# Shaping a minibinder against a tRNA-specific adenosine deaminase

Target, the tRNA-specific adenosine deaminase from Vampirovibrio: MTSQNPHIPFMQAALAVAEQALPQDVPVGAVLIKKGQIICQAHNRREIDHNPIGHAEILCLEMAGNTLKNWRLSSCTLYVTLEPCPMCLSAILQARIDTLVYGASDPVMGACGSAMNLLPSSGGPKVIQSILETESRAMLKTFFKDRR

Starting minibinder, 76 residues: GLSEAVKARIKYAKELLEDYIYLYGREFMRGLQVALYNYNKNKIKSDEFRKMSKEEQEQIKNRKIVAKELIDKLDS

Structure prediction before any mutation:
Amino acid sequence: MTSQNPHIPFMQAALAVAEQALPQDVPVGAVLIKKGQIICQAHNRREIDHNPIGHAEILCLEMAGNTLKNWRLSSCTLYVTLEPCPMCLSAILQARIDTLVYGASDPVMGACGSAMNLLPSSGGPKVIQSILETESRAMLKTFFKDRR
Amino acid sequence: GLSEAVKARIKYAKELLEDYIYLYGREFMRGLQVALYNYNKNKIKSDEFRKMSKEEQEQIKNRKIVAKELIDKLDS
């Protein structure tokens, strides 16, 4: 038994989903958990779907609402490999997500404390950061290495 | 002077900025960093800031520093 952090297996799943965006999209992945079960997963699909708001978080929230037949995603935990930007954090707040877990911080666009803090002082999700951060950063670095 | 952790954060931010320039363009990214810089600069002057914990104050100072470094990189 080597699991010391209960969030690691779900972030590993999010990273595996992120990899599926390659080679076309930025490899960001998300999984949504309810009652210990993965009920939805998505990766960035901006290029794949020609969807300007096709971030992993947005797609995952949309699928979860359809799966649960409820736009209120209370008691759900969202894992995402990169700190949400302002667009995605707003969606997460409106969806009433209970817990947000992210991998890599984003000091340029991250809305959960790195570049800015758009979390409400009360009534927002519990936020857990830096779960498999090194792995998440490495995947992003590999994607951008030859594209600039 | 800046701690080694803050210096490493700045280096990471500069690398990620190049990725965002590729995705969204230089003009959008510069506008965002200027807005963040000004917001944090003004927050530091506020009465709310003076009542924050030392940890919270340091986070805001670091956000301002990072935004300034990114603006300088965009202008170089």
């Amino acid at each position: 038994m080597t699991s010391q952090n209960p969030h690691i297996p779900f972030m590993q799943a999010a990273l595996a989903v992120a990899e599926q965006a390659l080679p076309q999209d930025v490899p960001v992945g998300a999984v949504l958990i309810k009652k210990g079960q993965i009920i939805c997963q998505a990766h960035n699909r901006r290029e794949i779907d020609h969807n300007p708001i096709g971030h992993a978080e947005i797609l995952c929230l949309e699928m979860a609402g359809n799966t649960l037949k409820n736009w209120r995603l209370s008691s759900c935990t969202l894992y995402v490999t990169l700190e949400p930007c302002p667009m995605c954090l707003s969606a997460i707040l409106q969806a009433r997500i209970d817990t947000l877990v992210y991998g890599a911080s984003d000091p340029v666009m991250g809305a959960c404390g790195s570049a800015m803090n758009l979390l409400p002082s009360s009534g927002g999700p519990k936020v857990i950061q830096s779960i498999l951060e090194t792995e998440s950063r490495a995947m992003l670095k590999t994607f951008f290495k030859d594209r600039r | 002077g800046l701690s080694e952790a803050v210096k490493a954060r700045i280096k990471y931010a500069k690398e990620l900025l190049e990725d965002y320039i590729y995705l969204y363009g230089r003009e959008f990214m510069r506008g965002l960093q200027v807005a963040l810089y000004n917001y944090n600069k003004n927050k530091i002057k506020s009465d709310e800031f003076r009542k924050m914990s030392k940890e919270e104050q340091e986070q805001i100072k670091n956000r301002k520093i990072v935004a300034k470094e990114l603006i300088d990189k965009l202008d170089s």

The site consisted mostly of target loops, including a stretch from A104 to N117. It also took in V26, L82, F144 and the arginines R46, R137, R147 and R148. The binder faced it with helices 1, 2 and 4. All structures and binding changes described here were predicted by computation, not observed in experiments.

## Helices 1 and 2 across the site

Step 1 was L16→E, and predicted engagement with the target faded. The binder's leucine had rested against target D106, P107 and V108, whereas glutamate kept only P107. A carboxylate probably suited neither the nonpolar side chains nor the acidic D106.

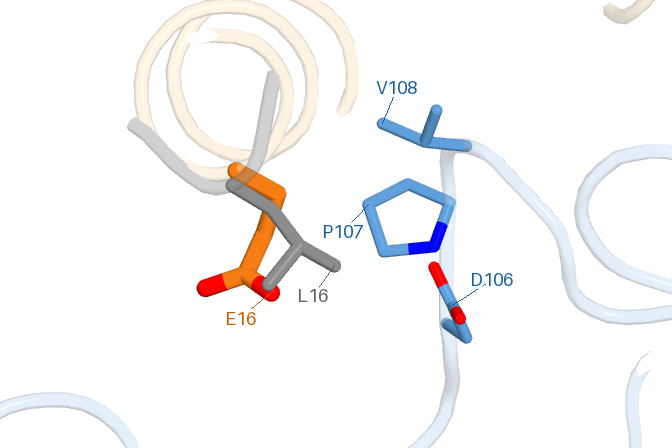
L16→E beside target D106, P107 and V108, with the old side chain in gray, the new one in orange and target residues in blue. Throughout, dashed lines are the polar contacts of just the one model drawn; some don't hold up in repeat predictions, and the text doesn't count them.

In step 2, the computed effect of Q33→N on binding was negative. From helix 2, glutamine had made a hydrogen bond to the backbone of target V108. Asparagine offered the same amide on a chain one carbon shorter and made no lasting contact, which suggested that reach mattered.

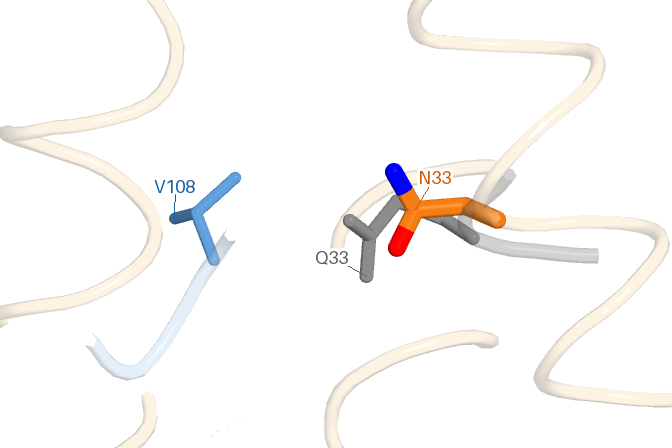
Q33→N with target V108.

For step 3, Y24→W, the prediction was far worse binding. This helix 1 tyrosine had both lain against target R46 and hydrogen-bonded to it, but tryptophan only grazed it. The larger ring, lacking a hydroxyl, apparently made a poor partner for the arginine.

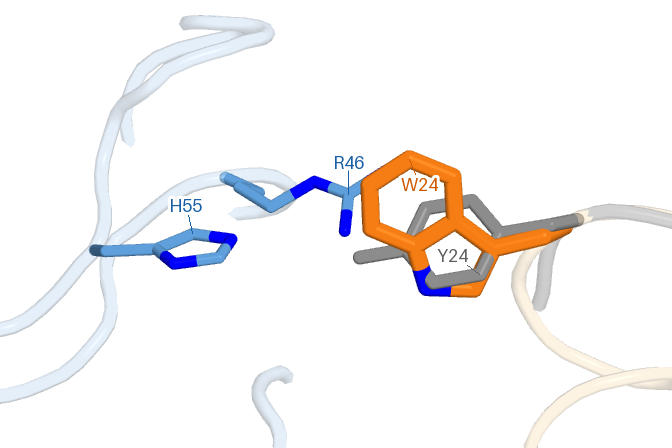
Y24→W with target R46 and H55.

Step 4 compared Y12→R with the parent sequence, and its modelled binding was judged far worse. Arginine preserved the hydrogen bond from helix 1 to the backbone of target S105, but lost the ring's contact with P107. It also set a positive charge against target R137, so repulsion may have compounded the lost packing.

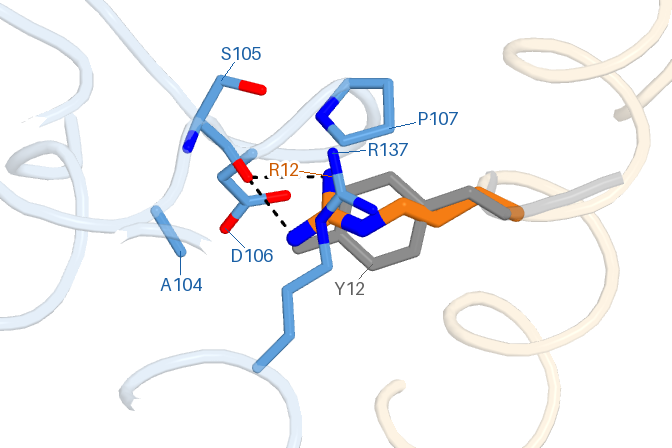
Y12→R with target S105, P107 and R137.

Y20→N, step 5, was predicted to be highly unfavorable for binding. Tyrosine had reached from helix 1 to cover target D106, V108 and M109 and to hydrogen-bond with D106. Asparagine touched only V108, probably being too small to span this surface. Binder Y24 also stopped resting on target R46.

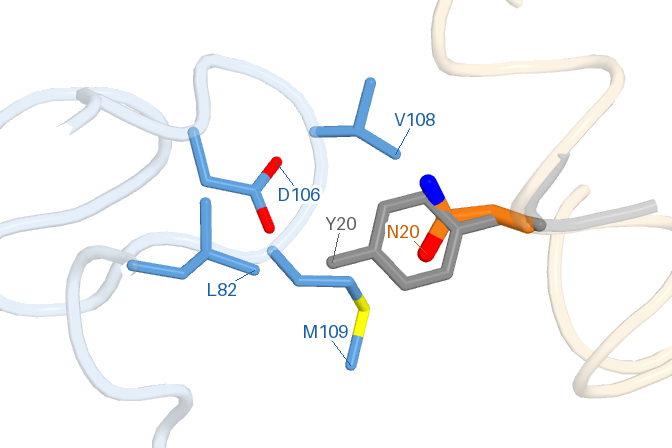
Y20→N with target L82, D106, V108 and M109.

## The target loop from P107 to A115

Step 6 gave the binder R9→K, and the expected result was essentially no change in binding. Arginine on helix 1 had leaned on target S114, while lysine hydrogen-bonded to that residue's backbone and touched P107. Either long, positive side chain seemed acceptable, and the parent sequence kept R9.

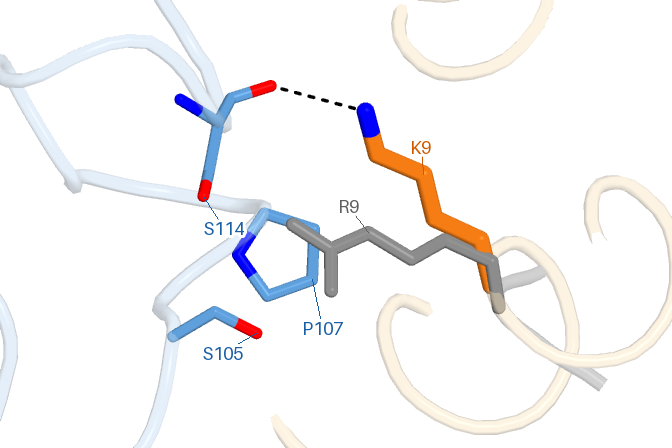
R9→K with target S105, P107 and S114.

With R63→L in step 7, modelled engagement weakened. From helix 4, arginine had contacted target G113 and A115 and made a hydrogen bond to the G113 backbone. Leucine retained only A115. Its side chain could not donate a hydrogen bond, a plausible reason for the decline.

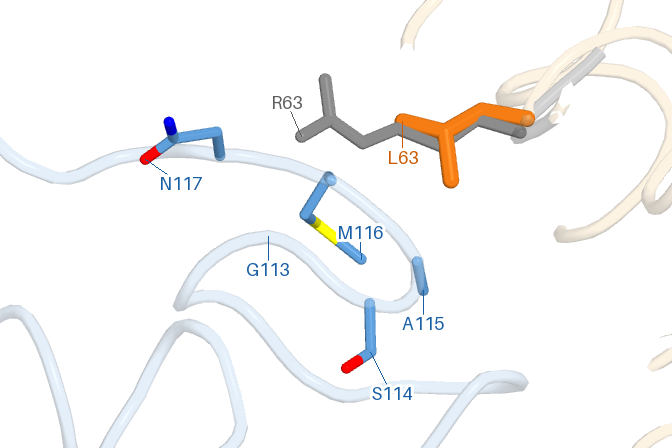
R63→L with the target loop from G113 to N117.

The predicted effect of A13→I, step 8, was strongly negative. Both side chains touched target P107, but their helix 1 neighbors suffered. Binder Y12 lost its hydrogen bond to target S105 and its contact with P107, though it gained a bond to R137, and binder L16 lost target D106. The branched side chain probably crowded a closely fitting spot.

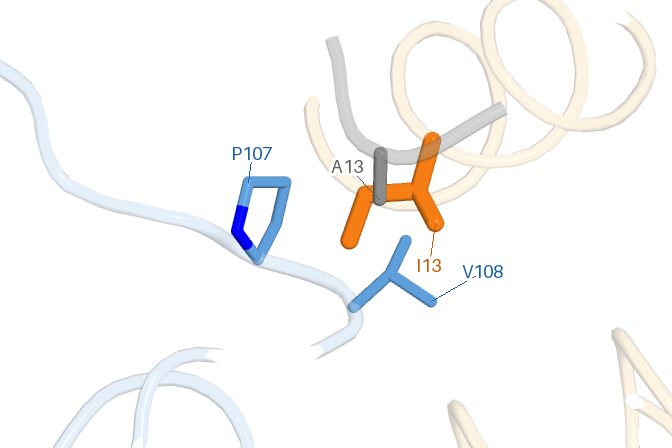
A13→I with target P107 and V108.

## The patch around target L82 and D106

For step 9, L16→M, the prediction was better binding. Methionine kept leucine's contacts with target D106, P107 and V108 and also reached L82. Its longer, flexible chain may have followed this largely nonpolar surface more closely. M16 entered the parent sequence.

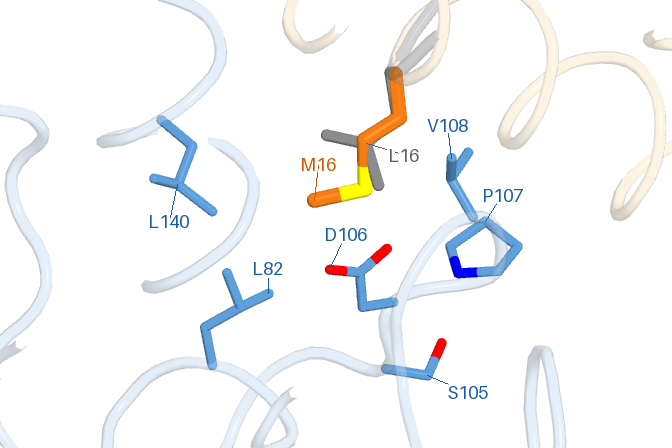
L16→M with target L82, D106, P107 and V108.

Step 10 set M16→F against that new parent sequence, and its computed binding was worse. Phenylalanine touched the same target residues, so its own contacts did not explain the result. Nearby, the backbone of binder E15 lost a hydrogen bond to target R148, perhaps because the rigid ring shifted the helix.

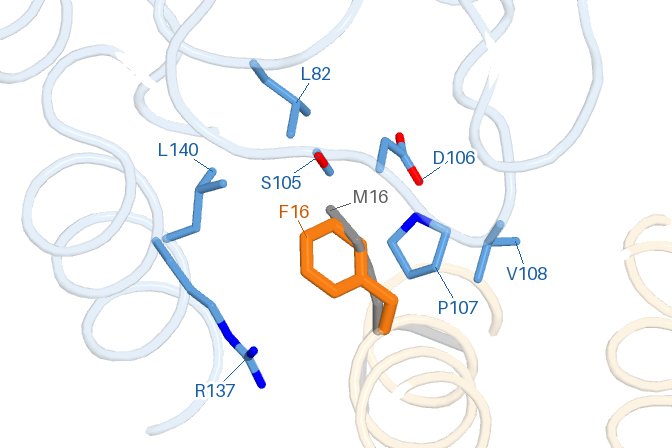
M16→F with target L82, D106, P107 and V108.

## Helix 2 beside target A115

N40→H, step 11, was predicted to be favorable for binding. Asparagine had made no consistent contact with the target, whereas histidine hydrogen-bonded to the backbone of target A115. The imidazole ring presumably placed a polar nitrogen where the amide could not. H40 was carried forward with M16.

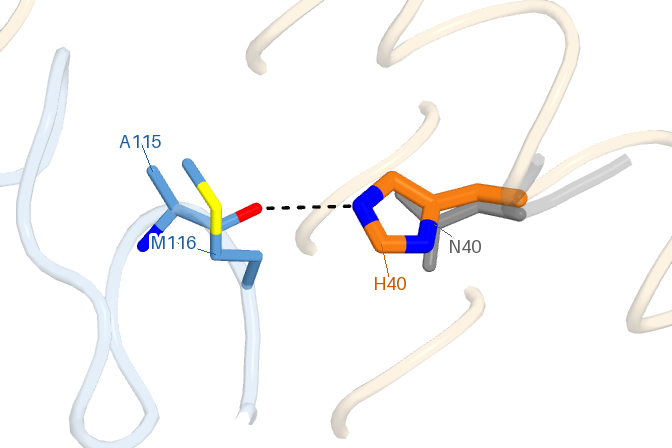
N40→H with target A115 and M116.

## Helix 1 along the loop and the target arginines

Step 12 introduced Y20→L, and the expected result was a loss of binding strength. Leucine still met target V108 and M109 but gave up both the packing and the hydrogen bond at D106. Binder Y24 also moved its packing from target R46 to M109. Nonpolar contact alone seemed unable to replace tyrosine.

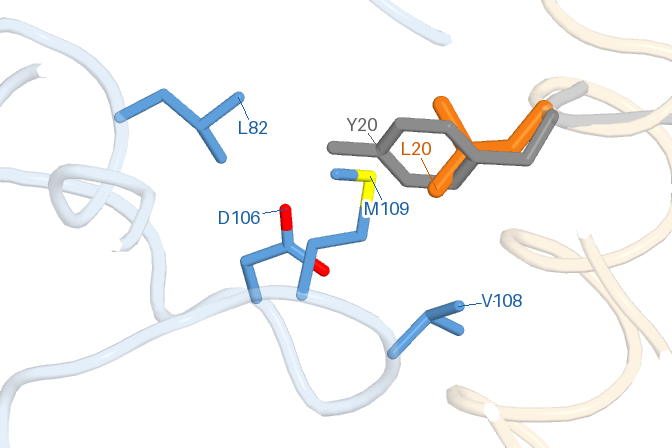
Y20→L with target L82, D106, V108 and M109.

In step 13, E18→H, predicted engagement declined. Histidine lay against target R148 as glutamate had, but without a complementary negative charge. Binder M16 and L17 both lost target V108, and binder H40 lost its bond to target A115, suggesting that the mutation disturbed the fit well beyond its own position.

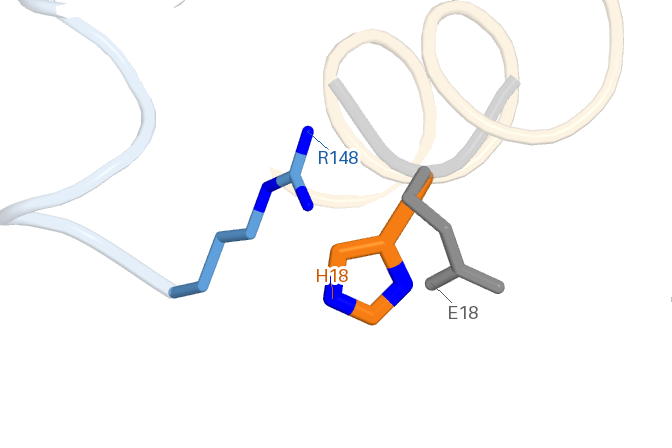
E18→H with target R148.

The modelled effect of Y20→Q, step 14, was negative. Glutamine kept the hydrogen bond to target D106 and the contacts with V108 and M109, yet no longer packed against D106. Binder Y24 again shifted its packing from target R46 to M109, and binder H40 lost its backbone partner. Taken with asparagine and leucine, this suggested that position 20 needed tyrosine's ring as well as its polar tip.

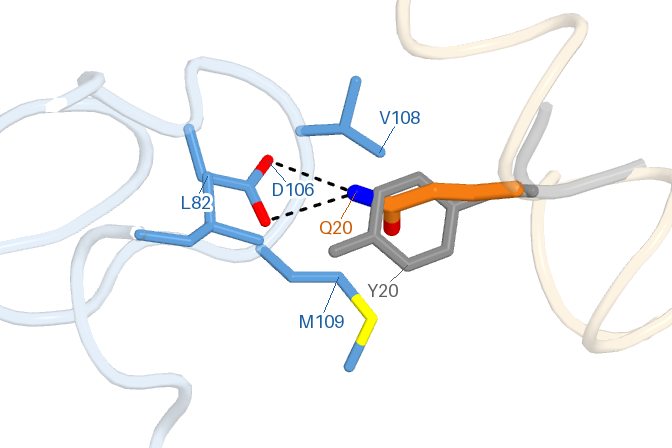
Y20→Q with target L82, D106, V108 and M109.

For step 15, A13→E, the prediction was far worse binding. Glutamate still touched target P107, and binder Y12 lost its packing on target S105, a small change for so large a drop. As with isoleucine, crowding was a likely cause, possibly worsened here by pressing a charge against proline.

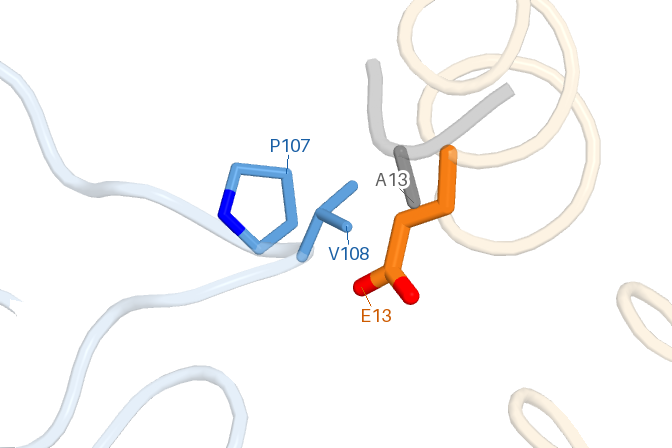
A13→E with target P107 and V108.

Step 16 compared Y24→E with the parent sequence, and its predicted binding was judged better. A salt bridge to target R46 replaced tyrosine's hydrogen bond and packing there. Since tryptophan had fared so poorly, a polar partner for the arginine seemed to matter more than aromatic bulk. E24 was kept.

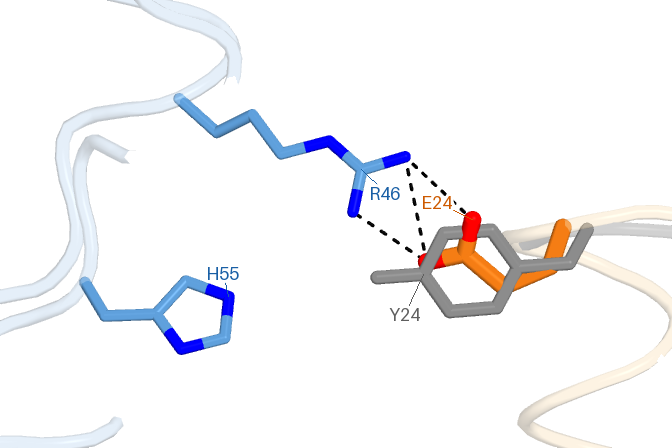
Y24→E with target R46 and H55.

## The whole interface

The best design carried L16→M + Y24→E + N40→H and was predicted to bind far better than the start, with a confidently modelled interface. In that structure binder M16 no longer showed the contact with target L82, so that explanation for its benefit remained tentative.

Final sequence: GLSEAVKARIKYAKEMLEDYIYLEGREFMRGLQVALYNYHKNKIKSDEFRKMSKEEQEQIKNRKIVAKELIDKLDS

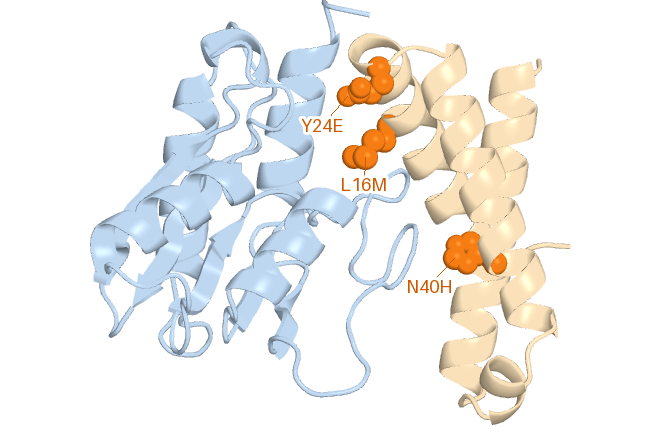
The final complex, with the target in pale blue, the binder in pale orange and the side chains that differ from the start as orange spheres.

The predictions favored a binder whose helix 1 lay closely along target S105 to M109. That meant tyrosines at binder positions 12 and 20, each combining packing with a hydrogen bond, a small alanine at 13 and a flexible, nonpolar methionine at 16. They also favored acidic binder residues facing target arginines: E24 at R46, and E18 at R148 beside the salt bridge from binder D19, which was never varied. On the other helices, they favored polar side chains able to reach the target backbone, namely binder Q33, H40 and R63. Binder position 9 accepted either arginine or lysine.

The predictions disfavored larger side chains at binder position 13, arginine at 12, an acid or a rigid ring at 16, histidine at 18, smaller substitutes for tyrosine at 20 and tryptophan at 24. They also ran against replacements at 33 and 63 that gave up hydrogen bonds to the target backbone.